# A nanobody meets a charged helix

A lone phenylalanine is the only aromatic residue in a site otherwise crowded with charged side chains. It belongs to our target, a DUF3644 domain-containing protein from Gammaproteobacteria, and lies on a mostly helical surface.

The target sequence, possibly one domain of the protein: MTREDKRILLLEFFREKEERNECFSVVQAAAATGYNTKSIIKYINEKLKGEFIFKSGNNSFTSKGLTKISNYEFIRLMSQSTSSKEITPQERMYQQLIKRSLDAFTLALEVYNRPSLCNRVEAFTILMVNSWELFLKAEILNN

The starting binder, a nanobody (VHH): QVQLQESGGGLVQAGGSLRLSCAASGNDPGRSSMGWYRQAPGKEREFVAAILSSGYTLYADSVKGRFTISRDNAKNTVYLQMNSLKPEDTAVYYCASLFTGYWGQGTQVTVSS

Predicted starting complex, target first:
């Protein structure tokens, strides 16, 4: 299994416990996912405690809110450093520009694939140029 | 409580195909994340495949591209389609509810050379 597969399996473990209103232990989570117990403790303490995972007794935890986040959001959360790594203003702008570029590209494809729209080729061209400009602006920031 | 019953095991020649079934019954059957494990004689039980309640599927590297897990929610049944079988696939195959600790009794799969 890939690293992402294991993270998705861990999320599903938490989701199922949350849906059933069940507590769980670190040992149970490790056994269910193939992570060792040290890794589970690290993930809980560094990334999930206080927001999603709560201690409910001796070696007992509950989950809240993880049924409402996507697999992608969880993988991204688990990849974040909790130490001194924060998203800088430059990194935030880079991410915003990339997102806006991808949104424009997606909209261009949607417009092009709607045969009832007048001027769809012109609209597609404008959106593609905008998408490309945002991508290039993001690449300038990344240098 | 969930009861799991495997079926579809048997003898098959190398390169052949076999489909295993796991019928789930009891409280909330088929809503859980389900998986297949196997155990050859004298070896530890190993993960084969899983289908999560979200529909996401997972495979062991040794079976990727050859085995396919699927679910029929109407029948509360999970399937393991096994293609291009090898003698190394010979084992007792167990169905499991991944996070609740329920196991089936196992079905023997034997792949002859």
């Amino acid at each position: 299994m890939t690293r992402e597969d294991k993270r998705i399996l861990l999320l599903e473990f938490f989701r199922e416990k949350e849906e059933r209103n069940e507590c769980f232990s670190v040992v149970q989570a490790a056994a269910a996912t193939g992570y060792n117990t040290k890794s589970i403790i690290k993930y809980i303490n560094e990334k999930l405690k206080g927001e999603f995972i709560f201690k409910s007794g001796n070696n007992s935890f509950t989950s809240k809110g993880l049924t409402k986040i996507s697999n992608y959001e969880f993988i991204r959360l688990m990849s974040q450093s909790t130490s001194s790594k924060e998203i800088t203003p430059q990194e935030r702008m880079y991410q915003q520009l990339i997102k806006r570029s991808l949104d424009a590209f997606t909209l261009a494809l949607e417009v092009y694939n709607r045969p009832s729209l007048c001027n769809r080729v012109e609209a597609f061209t404008i959106l593609m140029v905008n998408s490309w400009e945002l991508f290039l602006k993001a690449e300038i920031l990344n240098n | 409580q969930v009861q799991l019953q495997e079926s579809g095991g048997g003898l098959v020649q190398a390169g052949g195909s076999l489909r295993l079934s796991c019928a789930a019954s009891g409280n909330d059957p088929g809503r859980s994340s389900m998986g297949w494990y196997r155990q050859a004689p004298g070896k530890e039980r190993e993960f084969v495949a899983a289908i999560l309640s979200s529909g996401y599927t997972l495979y062991a590297d040794s079976v990727k591209g050859r085995f396919t897990i699927s679910r029929d929610n109407a029948k509360n049944t999970v399937y393991l389609q096994m293609n291009s079988l090898k003698p190394e696939d010979t084992a007792v195959y167990y169905c499991a509810s991944l996070f609740t600790g329920y196991w089936g009794q196992g079905t023997q799969v034997t792949v002859s050379s």

Nothing here is measured in a lab: the structures are computed, and each outcome reflects how a structure prediction model rates the interface. Numbering runs sequentially along each chain and follows no antibody scheme. Every variant mutates the parent sequence, meaning the best nanobody so far.

## CDR2 and the middle of the helix

What does Leu52Ala + Tyr56Leu do to the starting design?

Prediction: The modelled interaction gets weaker. In the parent, binder Leu52 rests against target Glu12, while binder Tyr56 hydrogen-bonds to target Asp5 and covers Ile8. Smaller side chains plausibly give up that coverage, but the variant cannot be placed reliably, and neither mutation can be blamed alone.

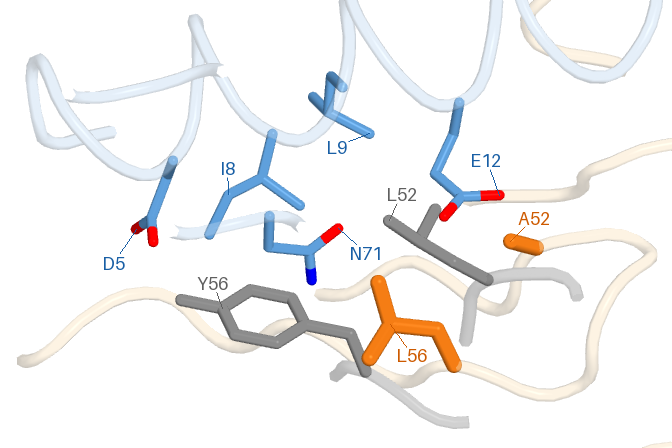
Leu52Ala + Tyr56Leu, with old side chains in gray, new ones in orange, and target Asp5, Ile8, Leu9, Glu12 and Asn71 in blue. These views use one predicted model apiece and draw its polar contacts as dashes; the text counts only contacts that most of the models share.

How does the polar pair Leu52Arg + Ser53Asn fare?

Prediction: It ranks worse. The parent's Ser53 hydrogen-bonds to target Glu12 through backbone and side chain, right beside binder Leu52. Arginine might seem a natural partner for a glutamate, but the variant's position is too uncertain to show any such pairing.

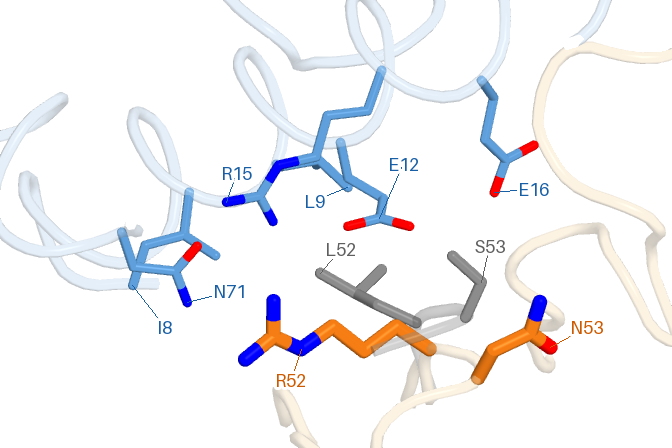
Leu52Arg + Ser53Asn, overlaid on the parent's pose near target Glu12, Arg15 and Glu16.

What about Leu52Ile + Phe99Met, which keeps both positions hydrophobic?

Prediction: The pair is predicted to impair binding. In the parent's CDR3, Phe99 nestles among target Leu9, Glu12, Phe13, Glu16 and Ala32. Flexible methionine may replace that ring poorly, and isoleucine branches differently from leucine, but there is no dependable structure to check either idea.

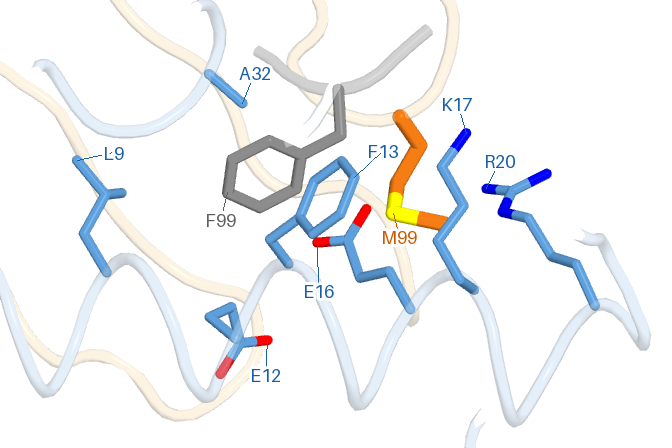
Phe99Met, overlaid on the parent's pose among target Leu9, Glu12, Phe13, Glu16 and Ala32.

What comes of adding bulk with Leu52Trp + Ser53Thr?

Prediction: Binding is predicted to weaken. Both original residues meet target Glu12, and larger ones may fit awkwardly there. The model settles on no clear arrangement, so the new contacts are unknown.

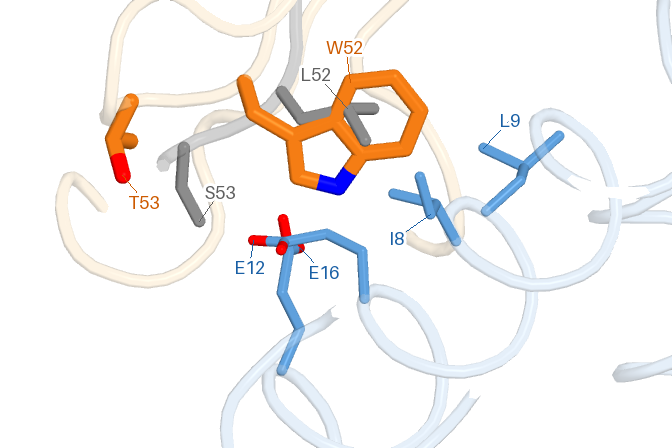
Leu52Trp + Ser53Thr, superposed on the parent's pose beside target Ile8, Leu9, Glu12 and Glu16.

How does Ser53Ala + Tyr59Trp compare?

Prediction: It ranks better and becomes the parent sequence. Binder Ala53 loses serine's hydrogen bonding and only grazes target Glu12 and Glu16, but binder Ser54 now hydrogen-bonds to Glu12. Binder position 59 goes from brushing target Met1 to having no consistent contact. The loop may settle more favorably, though the two mutations' contributions cannot be separated.

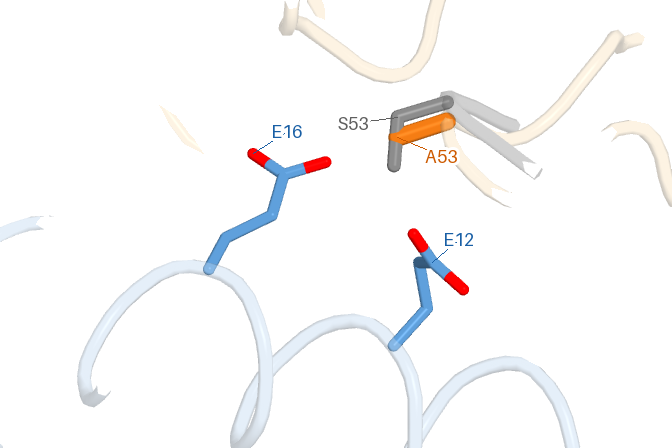
Ser53Ala beside target Glu12 and Glu16.

What happens with Asp28Thr + Leu52Pro?

Prediction: The modelled interaction gets much weaker. In the parent, Asp28 in CDR1 just reaches target Arg20, and Leu52 lies against target Leu9 and Glu12. Proline restricts the backbone and could distort CDR2, although the variant yields no trustworthy pose and carries a second change.

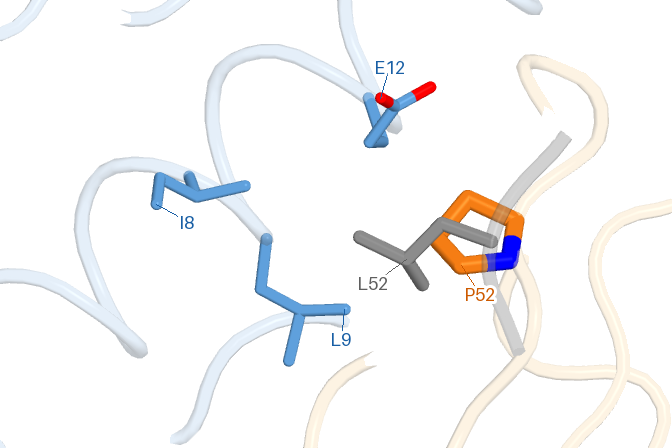
Leu52Pro beside target Ile8, Leu9 and Glu12.

## Around the start of the helix

What is the effect of Arg31Leu + Tyr56Trp?

Prediction: This variant ranks worse. Binder Trp56 still covers target Ile8 but lacks tyrosine's hydrogen bond to Asp5. Binder position 31 merely trades a glancing contact with target Glu16 for one with Arg20, so the missing bond is a reasonable suspect.

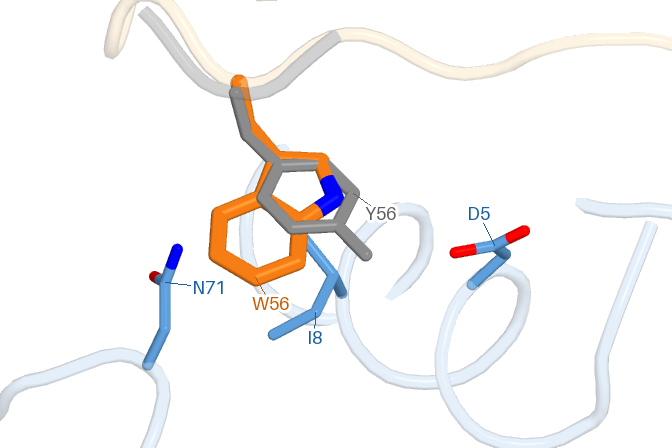
Tyr56Trp near target Asp5, Ile8 and Asn71.

What if Tyr56Phe removes only the hydroxyl?

Prediction: The mutation is predicted to weaken binding. The ring stays against target Ile8, while the hydrogen bond to Asp5 disappears. This clean comparison suggests that the hydroxyl matters as a donor to the target's carboxylate.

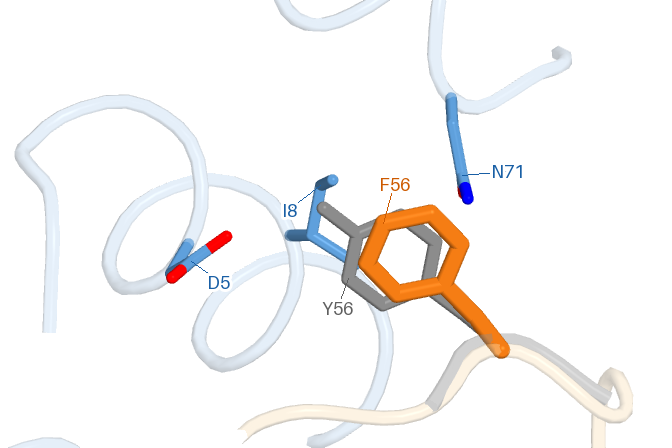
Tyr56Phe near target Asp5, Ile8 and Asn71.

How does Leu52Met do on its own?

Prediction: It ranks below the parent. Methionine touches target Leu9 and Glu12 just as leucine does, so the contacts do not explain the result. Leucine's compact, branched shape may simply fit better.

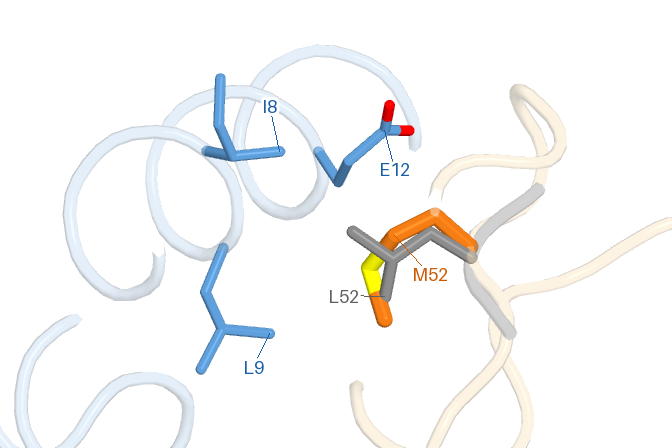
Leu52Met against target Ile8, Leu9 and Glu12.

## CDR3 and both ends of the helix

Where does Asp28Trp + Phe99Asn land?

Prediction: It ranks far worse. The parent's Asp28 is only a marginal neighbor of target Arg20, whereas its Phe99 fills the patch around target Leu9, Phe13 and Ala32. Small, polar asparagine probably suits that patch poorly, but the variant has no reliable placement and tryptophan may contribute.

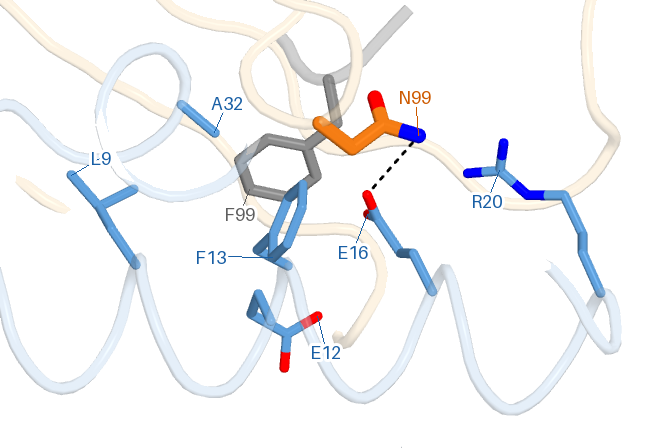
Phe99Asn among target Leu9, Glu12, Phe13, Glu16 and Ala32.

What does Thr100Tyr do next door?

Prediction: It is predicted to strengthen binding and is carried forward. Threonine has no lasting contact with the target. Tyrosine lies against target Lys17, Arg20 and Glu22 and hydrogen-bonds to Glu22. Long charged side chains have hydrocarbon stems, so a ring with a polar tip plausibly suits both those stems and the carboxylate.

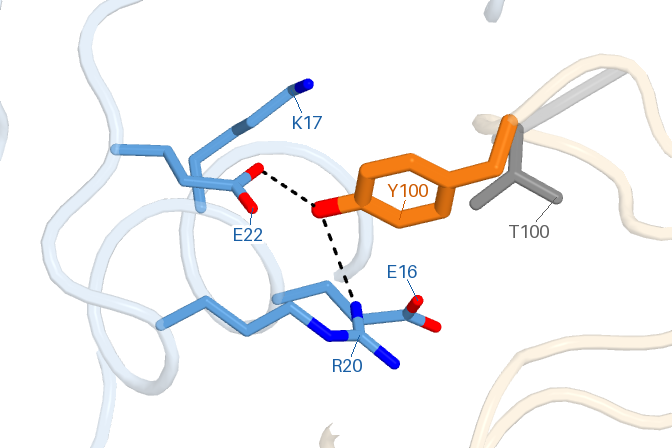
Thr100Tyr with target Glu16, Lys17, Arg20 and Glu22.

Back in CDR2, what follows from Tyr56Gln?

Prediction: The modelled interaction weakens. Glutamine keeps contact with target Ile8 but hydrogen-bonds to Asn71 in place of Asp5. Elsewhere, binder Ser32 and Ser54 lose hydrogen bonds to target Arg20 and Glu12 respectively, and binder Leu52 leaves target Leu9. The switch of partner may shift the wider interface.

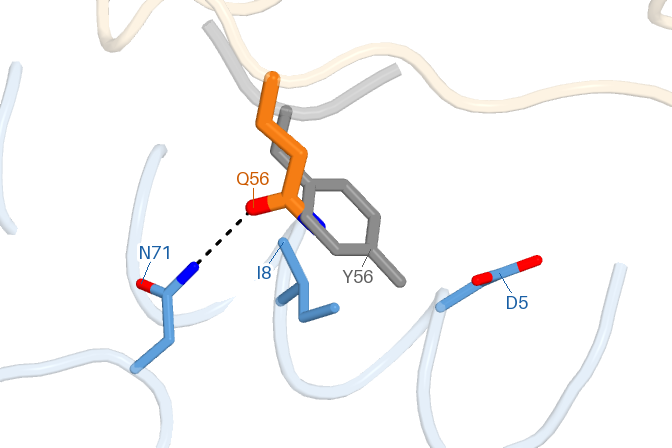
Tyr56Gln near target Asp5, Ile8 and Asn71.

How does the interface respond to Pro29Ile + Tyr100Gln?

Prediction: Together they are predicted to impair binding. Binder Gln100 still leans on target Arg20 but gives up Lys17 and Glu22, and binder Ile29 loses proline's contact with Arg20. Either loss could matter, even though the binder's framework Phe47 gains contact with target Met1.

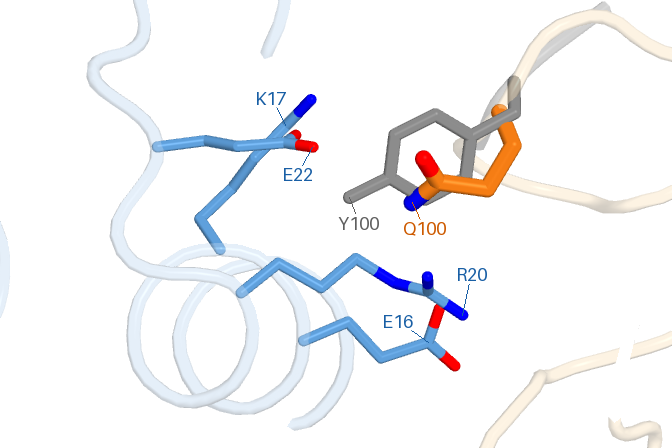
Tyr100Gln with target Glu16, Lys17, Arg20 and Glu22.

## The polar flank, facing CDR1 and CDR2

What does Ser54Arg + Leu58Ile change?

Prediction: The modelled interaction gets stronger, and both mutations join the parent sequence. Where serine hydrogen-bonds to target Glu12, binder Arg54 stretches along target Glu12 and Arg15, forms a salt bridge with Glu19 and hydrogen-bonds to the backbone of Thr67. Those gains may outweigh the nearby positive charge of Arg15. Binder Ile58 keeps leucine's contacts with target Met1, Asp5 and Leu9, and binder Phe47 picks up Met1. Arginine changes the contacts more, but neither mutation is tested alone.

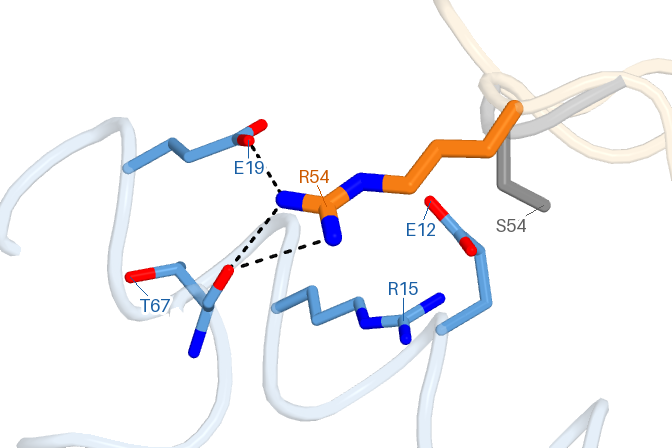
Ser54Arg among target Glu12, Arg15, Glu19 and Thr67.

What happens when Ser32Gly removes a CDR1 side chain?

Prediction: The ranking is about the same, and the parent is kept. Serine's hydrogen bond to target Arg20 goes, leaving glycine in faint contact with target Glu16, while binder Arg54 shifts its packing from target Glu12 to Thr67. That hydrogen bond apparently adds little, or the rearrangement compensates.

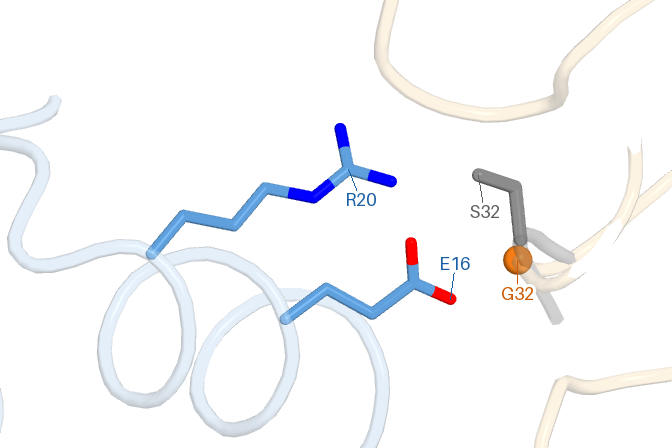
Ser32Gly near target Glu16 and Arg20.

## CDR3 and the patch around target Phe13

How does Phe99Trp + Tyr100Asp fare?

Prediction: Binding is predicted to weaken greatly. Binder Trp99 touches the same target residues as phenylalanine. Binder Asp100 forms a salt bridge with target Arg20 but loses tyrosine's packing and its bond to Glu22. The salt bridge may be a poor trade for the ring, or tryptophan may be too bulky for the patch.

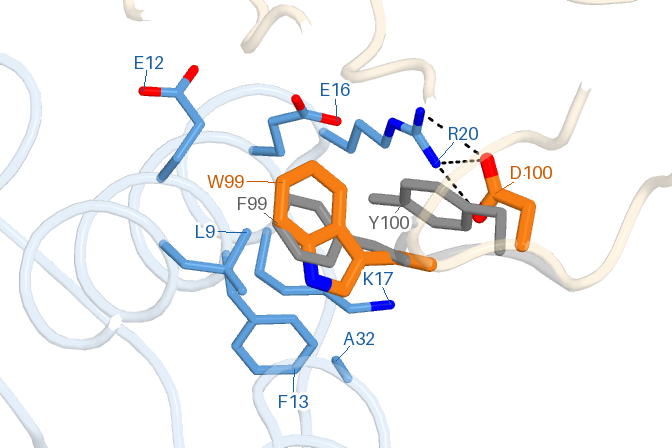
Phe99Trp + Tyr100Asp with target Leu9, Phe13, Glu16, Lys17, Arg20 and Ala32.

What about Phe99Pro alone?

Prediction: It ranks far worse. The parent's ring spans target Leu9, Glu12, Phe13, Glu16 and Ala32, whereas the variant cannot be positioned with confidence. Proline both removes the aromatic surface and constrains the loop, and either could be responsible.

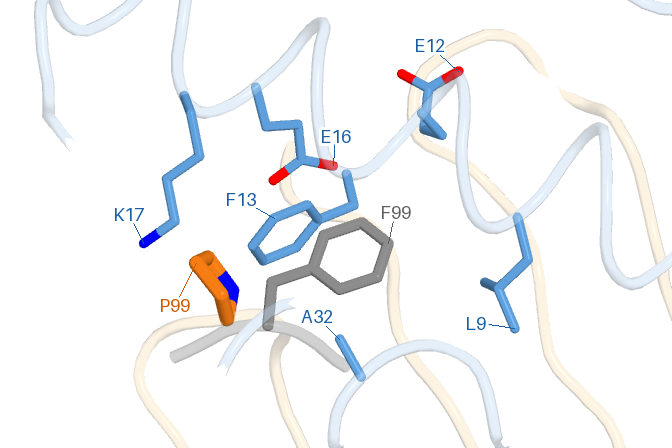
Phe99Pro, overlaid on the parent's pose among target Leu9, Glu12, Phe13, Glu16 and Ala32.

What is the result of Trp59Pro + Tyr100Pro?

Prediction: The modelled interaction becomes far weaker. Binder Pro100 only skims target Arg20, giving up Lys17 and Glu22, and binder Pro59 loses a faint contact with target Met1. Binder Phe99 gains a backbone hydrogen bond to target Arg20, while binder Arg54 stops packing against target Glu12. Lost tyrosine contacts and backbone strain from either proline are plausible causes.

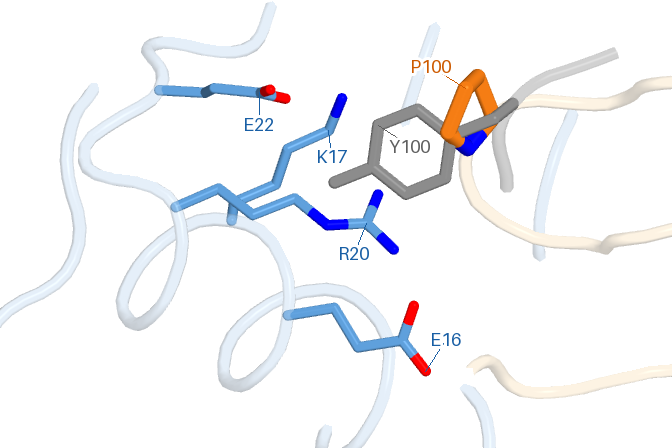
Tyr100Pro with target Glu16, Lys17, Arg20 and Glu22.

## The whole interface

The best design carries Ser53Ala + Ser54Arg + Leu58Ile + Tyr59Trp + Thr100Tyr. It ranks far better than the start, and its predicted interface is moderately confident.

Its sequence: QVQLQESGGGLVQAGGSLRLSCAASGNDPGRSSMGWYRQAPGKEREFVAAILARGYTIWADSVKGRFTISRDNAKNTVYLQMNSLKPEDTAVYYCASLFYGYWGQGTQVTVSS

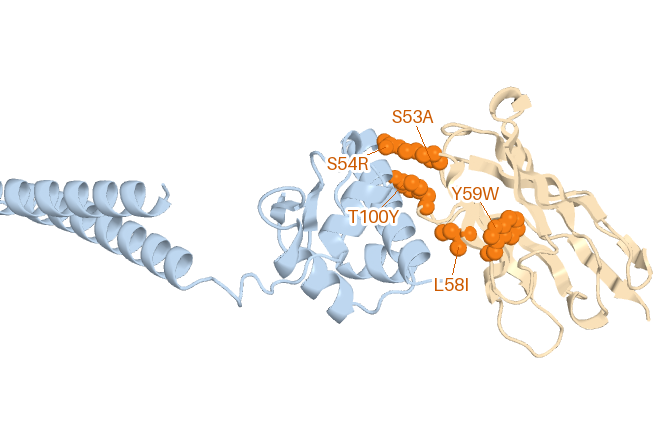
The final complex, with the target in pale blue, the binder in pale orange and side chains that differ from the start as orange spheres.

Although this target is highly charged, the predictions favor a binder rich in aromatic and hydrophobic contacts. In CDR3, they favor phenylalanine at 99 for the patch around target Leu9, Phe13 and Ala32, and tyrosine at 100 for target Lys17, Arg20 and Glu22. In CDR2, they favor leucine at 52 against target Ile8, Leu9 and Glu12, and tyrosine at 56, whose ring covers target Ile8 while its hydroxyl reaches Asp5.

Polar contacts surround this core. Binder Arg54, favored together with Ile58, reaches target Glu19 and Thr67. Binder Ser33 hydrogen-bonds to target Glu16 and binder Asp28 pairs with target Arg20 in the final model, though no variant isolates either contact. Binder position 32 tolerates glycine.

The predictions argue against replacing the binder's Leu52 or Phe99, even with other hydrophobic residues, and against losing the hydroxyl at 56 or the ring at 100. Every variant that puts proline into CDR2 or CDR3 ranks far worse. Charged side chains look most promising where they add a partner while leaving the hydrophobic and aromatic contacts in place.